Nanobody variants against a Leucobacter helix-turn-helix protein

Our target was a helix-turn-helix protein from Leucobacter, with this sequence: MVPRLHSPAAKTIGLRIREARQALGISMEDLSHLSELSLTSVGKIERGTQSPSAETLVRIASVLEIDPGSLISGLTSRDFGQRSRQYTAREFLREQRAREGAGEDGAAENGTPYRAEPDAS

The binder was a nanobody, numbered sequentially along its chain, and it began as: QLQLVESGGGLVQAGGSLRLSCTASGSTDAMGWFRQGPGKEREFVAVIRWESGSTYYVDSVKGRFTISRDNAKNTLYLQMNSLKSEDTAVYYCAAFVSEGGFLKMYWGKGTRVTVSS

The two are predicted to dock like this:
Amino acid sequence: MVPRLHSPAAKTIGLRIREARQALGISMEDLSHLSELSLTSVGKIERGTQSPSAETLVRIASVLEIDPGSLISGLTSRDFGQRSRQYTAREFLREQRAREGAGEDGAAENGTPYRAEPDAS
Amino acid sequence: QLQLVESGGGLVQAGGSLRLSCTASGSTDAMGWFRQGPGKEREFVAVIRWESGSTYYVDSVKGRFTISRDNAKNTLYLQMNSLKSEDTAVYYCAAFVSEGGFLKMYWGKGTRVTVSS
Repeated sequence: MVPRLHSPAAKTIGLRIREARQALGISMEDLSHLSELSLTSVGKIERGTQSPSAETLVRIASVLEIDPGSLISGLTSRDFGQRSRQYTAREFLREQRAREGAGEDGAAENGTPYRAEPDAS
Repeated sequence: QLQLVESGGGLVQAGGSLRLSCTASGSTDAMGWFRQGPGKEREFVAVIRWESGSTYYVDSVKGRFTISRDNAKNTLYLQMNSLKSEDTAVYYCAAFVSEGGFLKMYWGKGTRVTVSS
């Protein structure tokens, strides 16, 4: 079998779960039992061929007694297979303000929309 | 904020031995070794539970590698004997520490081991 990764994010999440489990010295079978997930699901999640639901992710983190946020920390939409950078709310607000502010002097600083990278230092 | 400092990596001939050390800046619940070979994912090597001394190894190193600790020095060791070219990797120290009701995993910067034939 040649299982395909669900996404780079799923791979990262799975690796983090595996490493935490291994550092605790427990088997995939132990994790399966404690988290009440099938061994097949645990295996797919750890290999990154299945992306866990938020509930499944929290259930695993609770068993391991780790912060569930640590499993997803630093991930962005690009890690879920996005090729293009997403248009952000900050960019939307900045463009909205620019349309309203035609003719205003000075740069907006207080609470104003911000263009997304790359012009920020 | 836990810091882990590895040492003991180097170049060694196949069949030789090396001893890796990792000093933690504070108390841990468990410590272990992972390694990342060229072009490979980081993989588990061995772990020791700090209080009990219980150990666990990946099958490929059983009988060749021994993990141990010195509680007084907060220092983890990995004795690597009968080294093979397949053991060539960057070896990372890892620790689990109880913080704020959670176990948090910390990583060292790694120490390089090269096994030449």

The site on the target centred on a helical stretch carrying E19, A20, Q22, A23 and L24, which ran into a loop at G25. Beside it lay a second segment, L64 to P68, with the acidic E65 and D67. All structures and binding outcomes here came from computation, not from experiment. Each variant was built on, and compared with, the best design so far, which I will call the reference.

Variant 1. F102L shrank a binder side chain whose ring rested on target I66, D67 and P68. Relative to the reference, it was predicted to reduce binding, and it was dropped. No reliable bound structure emerged, so lost packing was only a possible explanation.

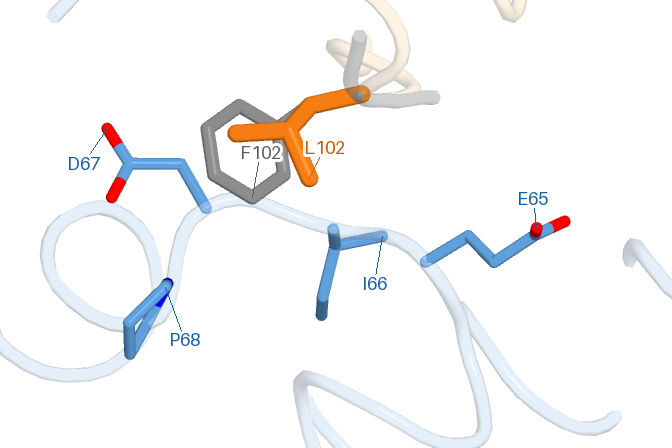
F102L near target E65, I66, D67 and P68, with the old side chain gray, the new one orange and target residues blue. In every panel, a dashed line is a polar contact in that particular model; a bond that most other predictions lack is treated as absent in the text.

Variant 2. A30L/F96M changed an alanine that grazed target A23 and a phenylalanine that covered target A20, A23 and L24. Set against the reference, its computed binding was superior, and both edits were carried forward. L30 reached target L24 and M96 lay on A23 and L24, although binder E41 stopped packing against target K11. Longer reach at 30 or flexibility at 96 may have helped, but this comparison could not separate them.

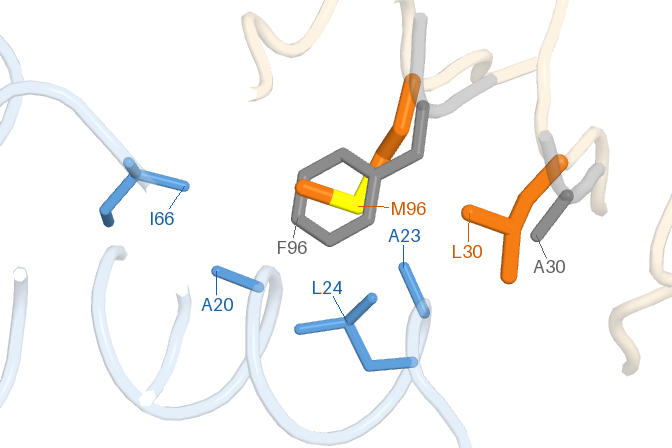
A30L/F96M with target A20, A23, L24 and I66.

Variant 3. R49F/M96Y replaced an arginine hydrogen-bonded to the backbone of target L24, and the methionine on target A23 and L24. There was reason to expect much weaker binding, so the reference stood. The variant could not be placed with confidence. Phenylalanine lacks a side-chain hydrogen-bond donor and tyrosine might have crowded the helix, so either edit could have been responsible.

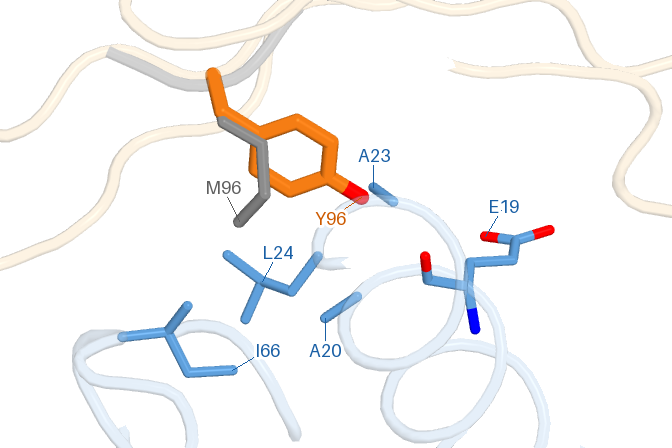
M96Y laid onto the earlier design's pose, near target E19, A20, A23, L24 and I66.

Variant 4. V47T swapped a methyl for a hydroxyl on a valine that sat against target A23. In the prediction it appeared beneficial to binding, and it joined the reference. T47 kept the packing and added a hydrogen bond to the A23 backbone. Nearby, binder L30 and F34 gained contact with target A23 as M96 lost it, and binder M105 reached target A20. Threonine probably suited this spot because it supplied a polar partner in nearly the shape of valine.

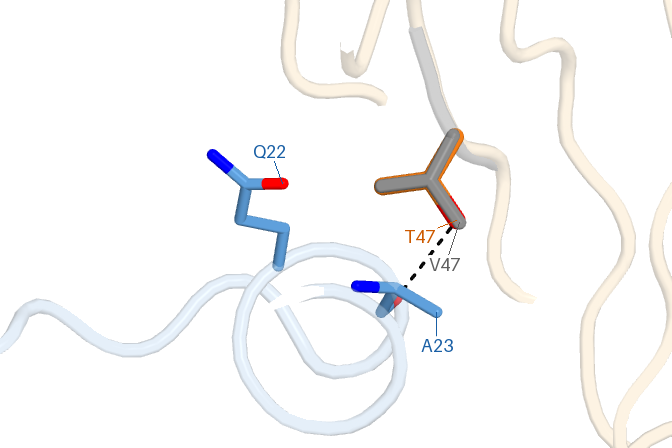
V47T with target Q22 and A23.

Variant 5. R49I/L103V changed the arginine bonded to the target L24 backbone, and a leucine that lay against target E65 and shared a backbone-to-backbone hydrogen bond with it. If tested, the pair was expected to come out far behind the reference, and it was set aside. With no trustworthy pose, there were no contacts to explain the result.

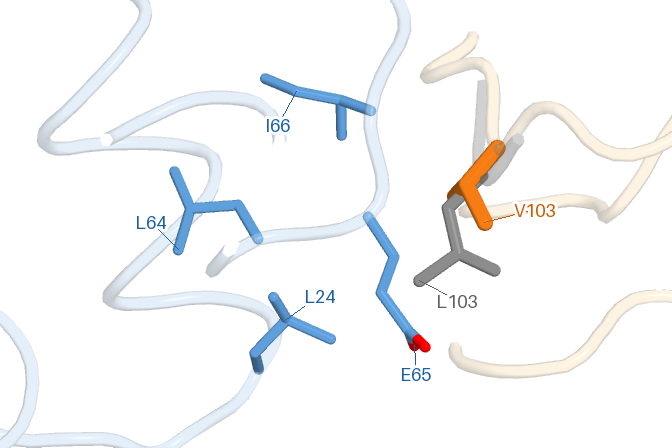
L103V laid onto the earlier design's pose, near target L24, L64, E65 and I66.

Variant 6. L30T put a smaller, polar residue where leucine touched target A23 and L24. Its modelled effect on binding, judged against the reference, was an improvement, and it was kept. T30 traded that packing for a hydrogen bond to the A23 backbone, while binder M96 and M105 both settled onto A23. Carbonyls at the end of a helix often lack partners, which may be why a short hydroxyl side chain helped at both 30 and 47.

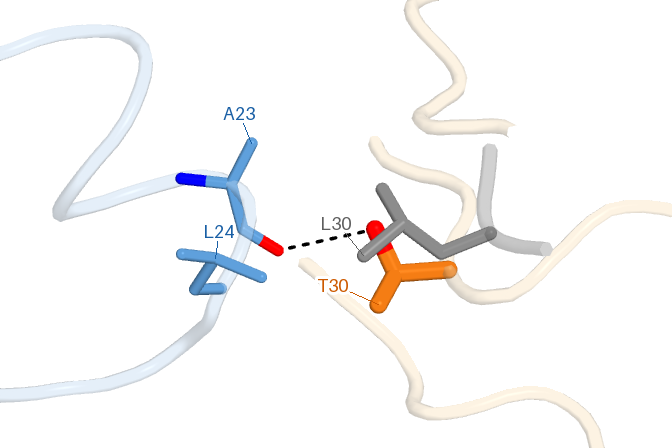
L30T with target A23 and L24.

Variant 7. T47M/M96N altered the threonine that bonded to and touched target A23, and the methionine now spanning target A20, A23 and L24. What this did to predicted binding was reduce it sharply, and neither edit was kept. M47 lay on target L24 and G25 without the hydrogen bond, and N96 only brushed A23 and L24. The missing bond and the thinner hydrophobic cover could both have mattered.

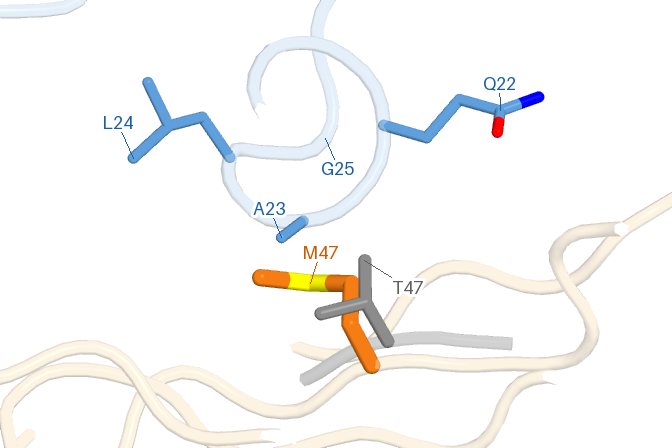
T47M with target Q22, A23, L24 and G25.

Variant 8. M96Y/F102L changed the methionine over target A20, A23 and L24, and the ring on target I66, D67 and P68. Beside the reference, its computed binding was far inferior, and it was discarded. Y96 kept the methionine's partners, added target I66 and hydrogen-bonded to the A20 backbone, while L102 touched target E65, I66 and D67 but not P68. Those contacts did not explain so large a drop.

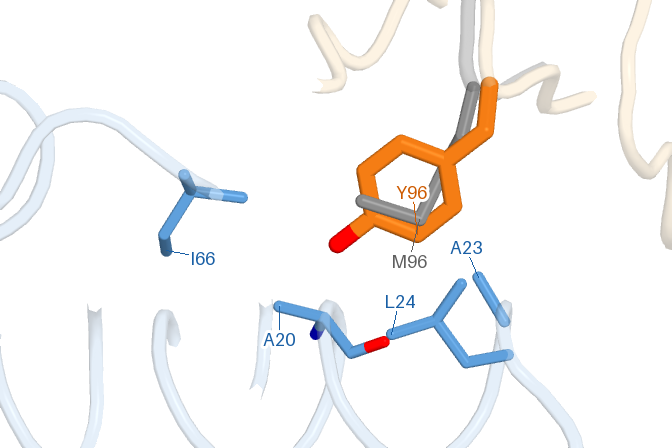
M96Y with target A20, A23, L24 and I66.

Variant 9. M96F returned the starting phenylalanine to the position facing target A20, A23 and L24. The calculation gave reason to expect weaker binding, so methionine stayed. F96 touched the same residues plus target I66, but binder F102 lost target P68 and binder M105 lost target A23. I would infer that the rigid ring displaced its neighbours, whereas methionine could bend to fit.

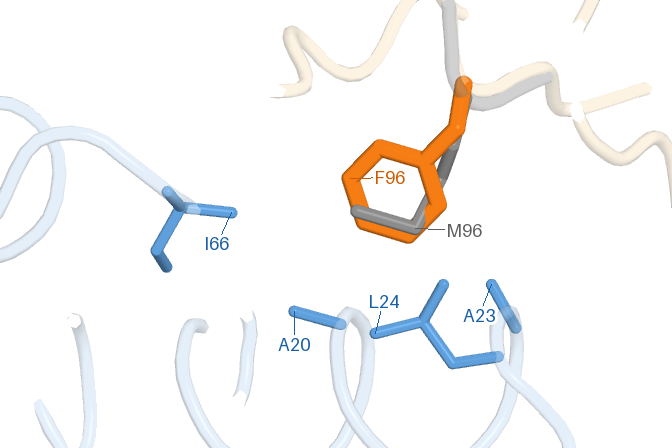
M96F with target A20, A23, L24 and I66.

Variant 10. L103V shortened the leucine that met target E65 through packing and a backbone hydrogen bond. It appeared strongly detrimental to modelled binding and was not retained. V103 preserved both interactions, so the contacts offered no explanation. Perhaps valine's branching next to the backbone strained the binder loop.

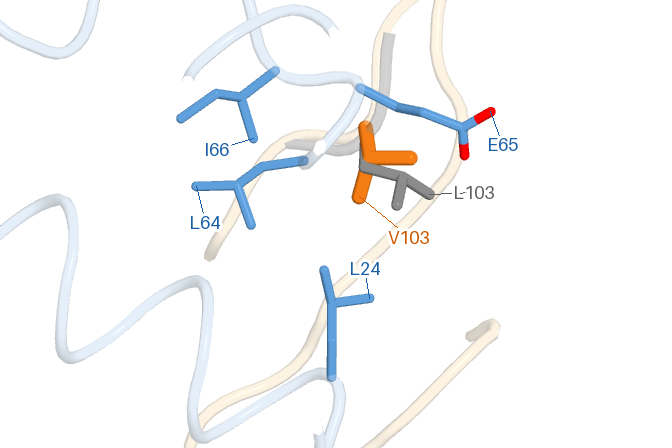
L103V with target L24, L64, E65 and I66.

Variant 11. L103Y/M105K replaced that leucine on target E65, and a methionine lying across target E19, A20 and A23. The prediction was that it should come out behind the reference, which therefore stayed. Y103 kept the E65 interactions and reached target L24. K105 made a salt bridge and a hydrogen bond with target E19 but left A20 and A23. The new polar contacts may not have repaid the lost hydrophobic ones, though neither edit was tried alone.

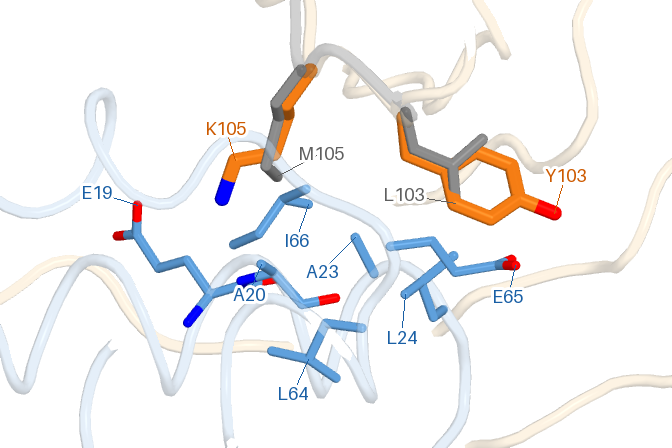
L103Y/M105K with target E19, A20, A23, L24 and L64 to I66.

Variant 12. F102L, alone on the current reference, removed the ring resting on target I66, D67 and P68. Its predicted effect on binding was about neutral, and phenylalanine was retained. L102 held I66 and D67 without P68, and binder M105 slipped off target A23. Since this edit had hurt in variant 1, the improved interface presumably depended less on the ring. The result also pointed to M96Y as the main liability in variant 8.

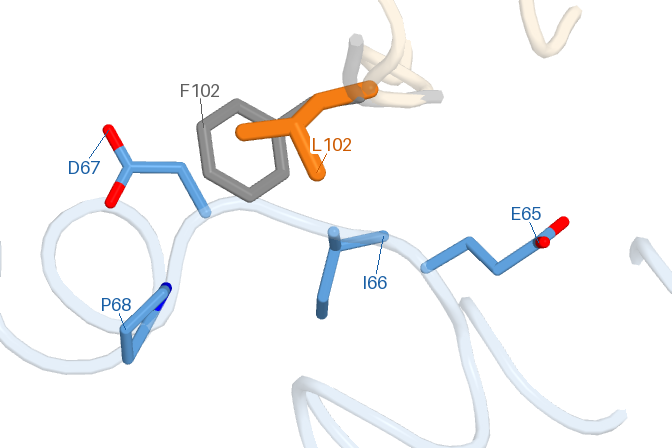
F102L with target E65, I66, D67 and P68.

Variant 13. T47V/R49S changed the side chains hydrogen-bonded to the target backbone at A23 and L24, respectively. Relative to the reference, it reduced predicted binding greatly and was dropped. No dependable pose was found. Losing both bonds was a plausible cause, as valine has no hydroxyl and serine has little reach.

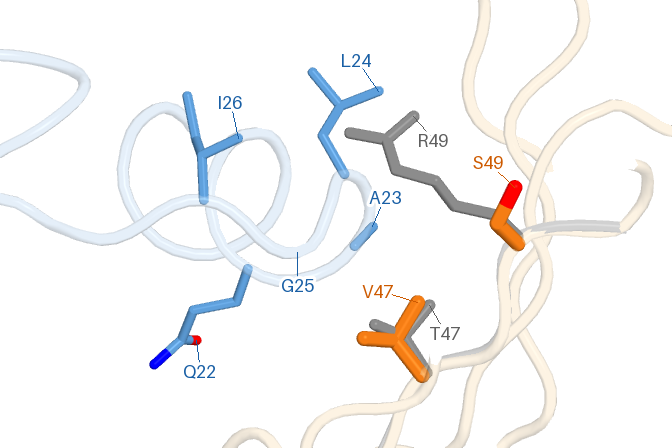
T47V/R49S laid onto the earlier design's pose, near target Q22 to I26.

Variant 14. T47L/L103N replaced the threonine bonded to target A23 and the leucine on target E65. Set against the reference, its modelled binding was far inferior, and it went no further. L47 merely skimmed target Q22 to G25, while N103 kept the E65 interactions and bonded to the target L64 backbone. Binder Y56, M96 and F102 lost target G25, A23 and P68, respectively, suggesting a broadly unsettled interface.

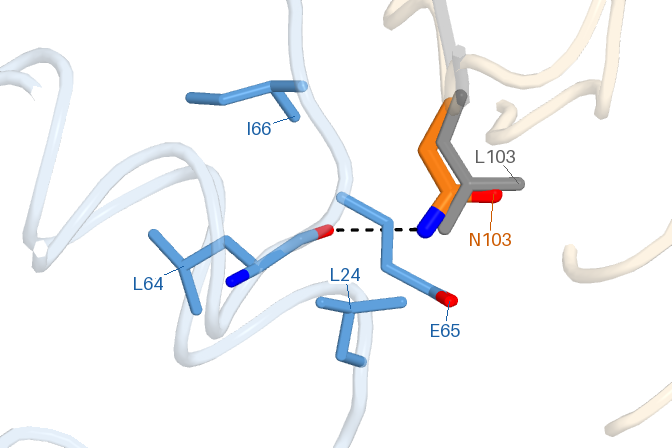
L103N with target L24, L64, E65 and I66.

Variant 15. L103N changed only the leucine on target E65. There was reason to expect weaker binding, and leucine stayed. N103 again kept those contacts and added the bond to target L64, while binder M96 lost target A23. Taking a short polar side chain out of water may have cost more than the bond returned. The steeper fall in variant 14 implied that T47L had done further harm.

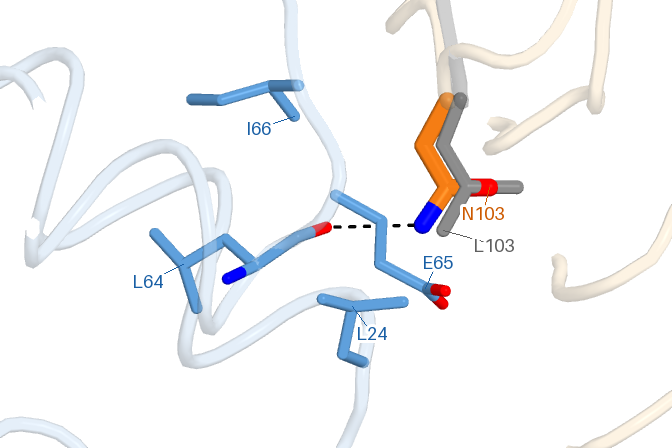
L103N with target L24, L64, E65 and I66.

Variant 16. F102W enlarged the ring that lay on target I66, D67 and P68. It appeared inconsequential for computed binding, so the reference was unchanged. W102 kept all three partners and added target E65. With leucine also tolerated on this reference, the position seemed to accept hydrophobic side chains of several sizes.

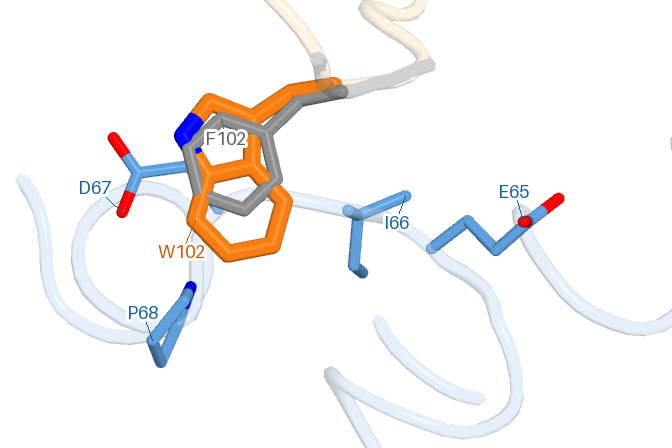
F102W with target E65, I66, D67 and P68.

Variant 17. L103R put a long, positive side chain where leucine met target E65. If tested, it was expected to come out about level with the reference, and leucine was kept. R103 preserved leucine's interactions and added a salt bridge to E65, a bond to the target L64 backbone and packing on target L24, which binder T30 now touched too. The cost of desolvating and ordering arginine may have cancelled these gains.

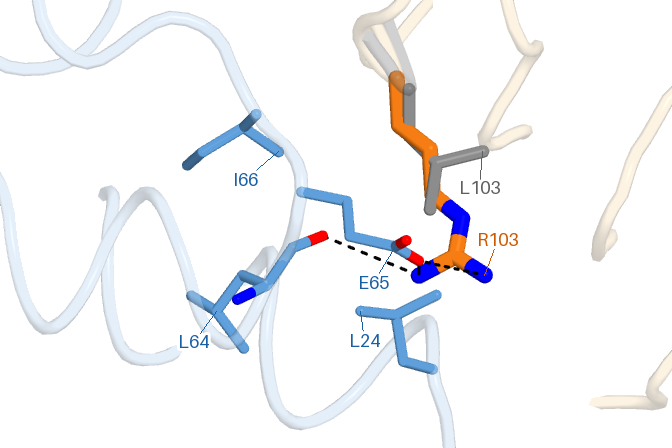
L103R with target L24, L64, E65 and I66.

Variant 18. Y56N replaced a tyrosine that leaned on target G25. Its predicted effect on binding, judged against the reference, was roughly neutral, and tyrosine stayed. N56 scarcely reached G25, which suggested that this contact had contributed little.

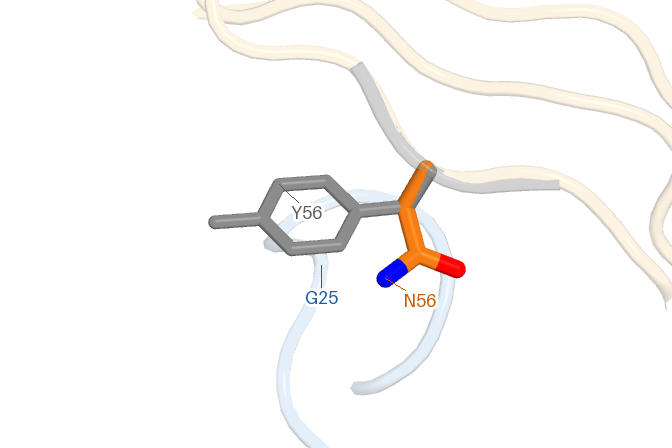
Y56N with target G25.

The best design overall was variant 6, carrying A30T/V47T/F96M relative to the start. It was predicted to bind far better than the start, with moderate confidence in its modelled interface. Its sequence was: QLQLVESGGGLVQAGGSLRLSCTASGSTDTMGWFRQGPGKEREFVATIRWESGSTYYVDSVKGRFTISRDNAKNTLYLQMNSLKSEDTAVYYCAAMVSEGGFLKMYWGKGTRVTVSS

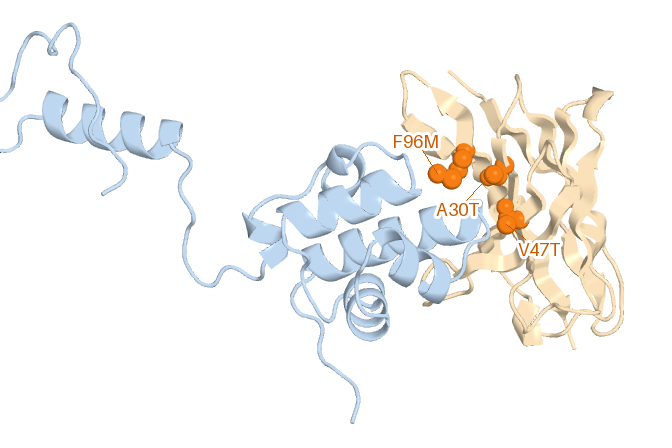
The final complex, with the target pale blue, the binder pale orange and the side chains that differ from the start as orange spheres.

So what did this target want from a binder? The predictions favoured hydrogen bonds to the backbone at the end of its helix, from threonines at binder positions 30 and 47 to target A23, and from binder R49 to target L24. Every variant lacking R49 fared far worse, though each also carried a second edit. Over target A20, A23 and L24, they favoured flexible hydrophobic cover, with methionine at 96 and, less certainly, at 105. Around this core, binder F34, F44 and W107 covered target E19 and Q22, and binder E41 and R42 formed salt bridges with target K11 and E19, but none of these was varied.

Along the second segment, the predictions favoured leucine or arginine at 103 against target E65, and accepted phenylalanine, tryptophan or leucine at 102 once the core had improved. They argued against aromatic rings at 96, larger hydrophobic side chains at 47, and valine or asparagine at 103, even where such an edit added a contact.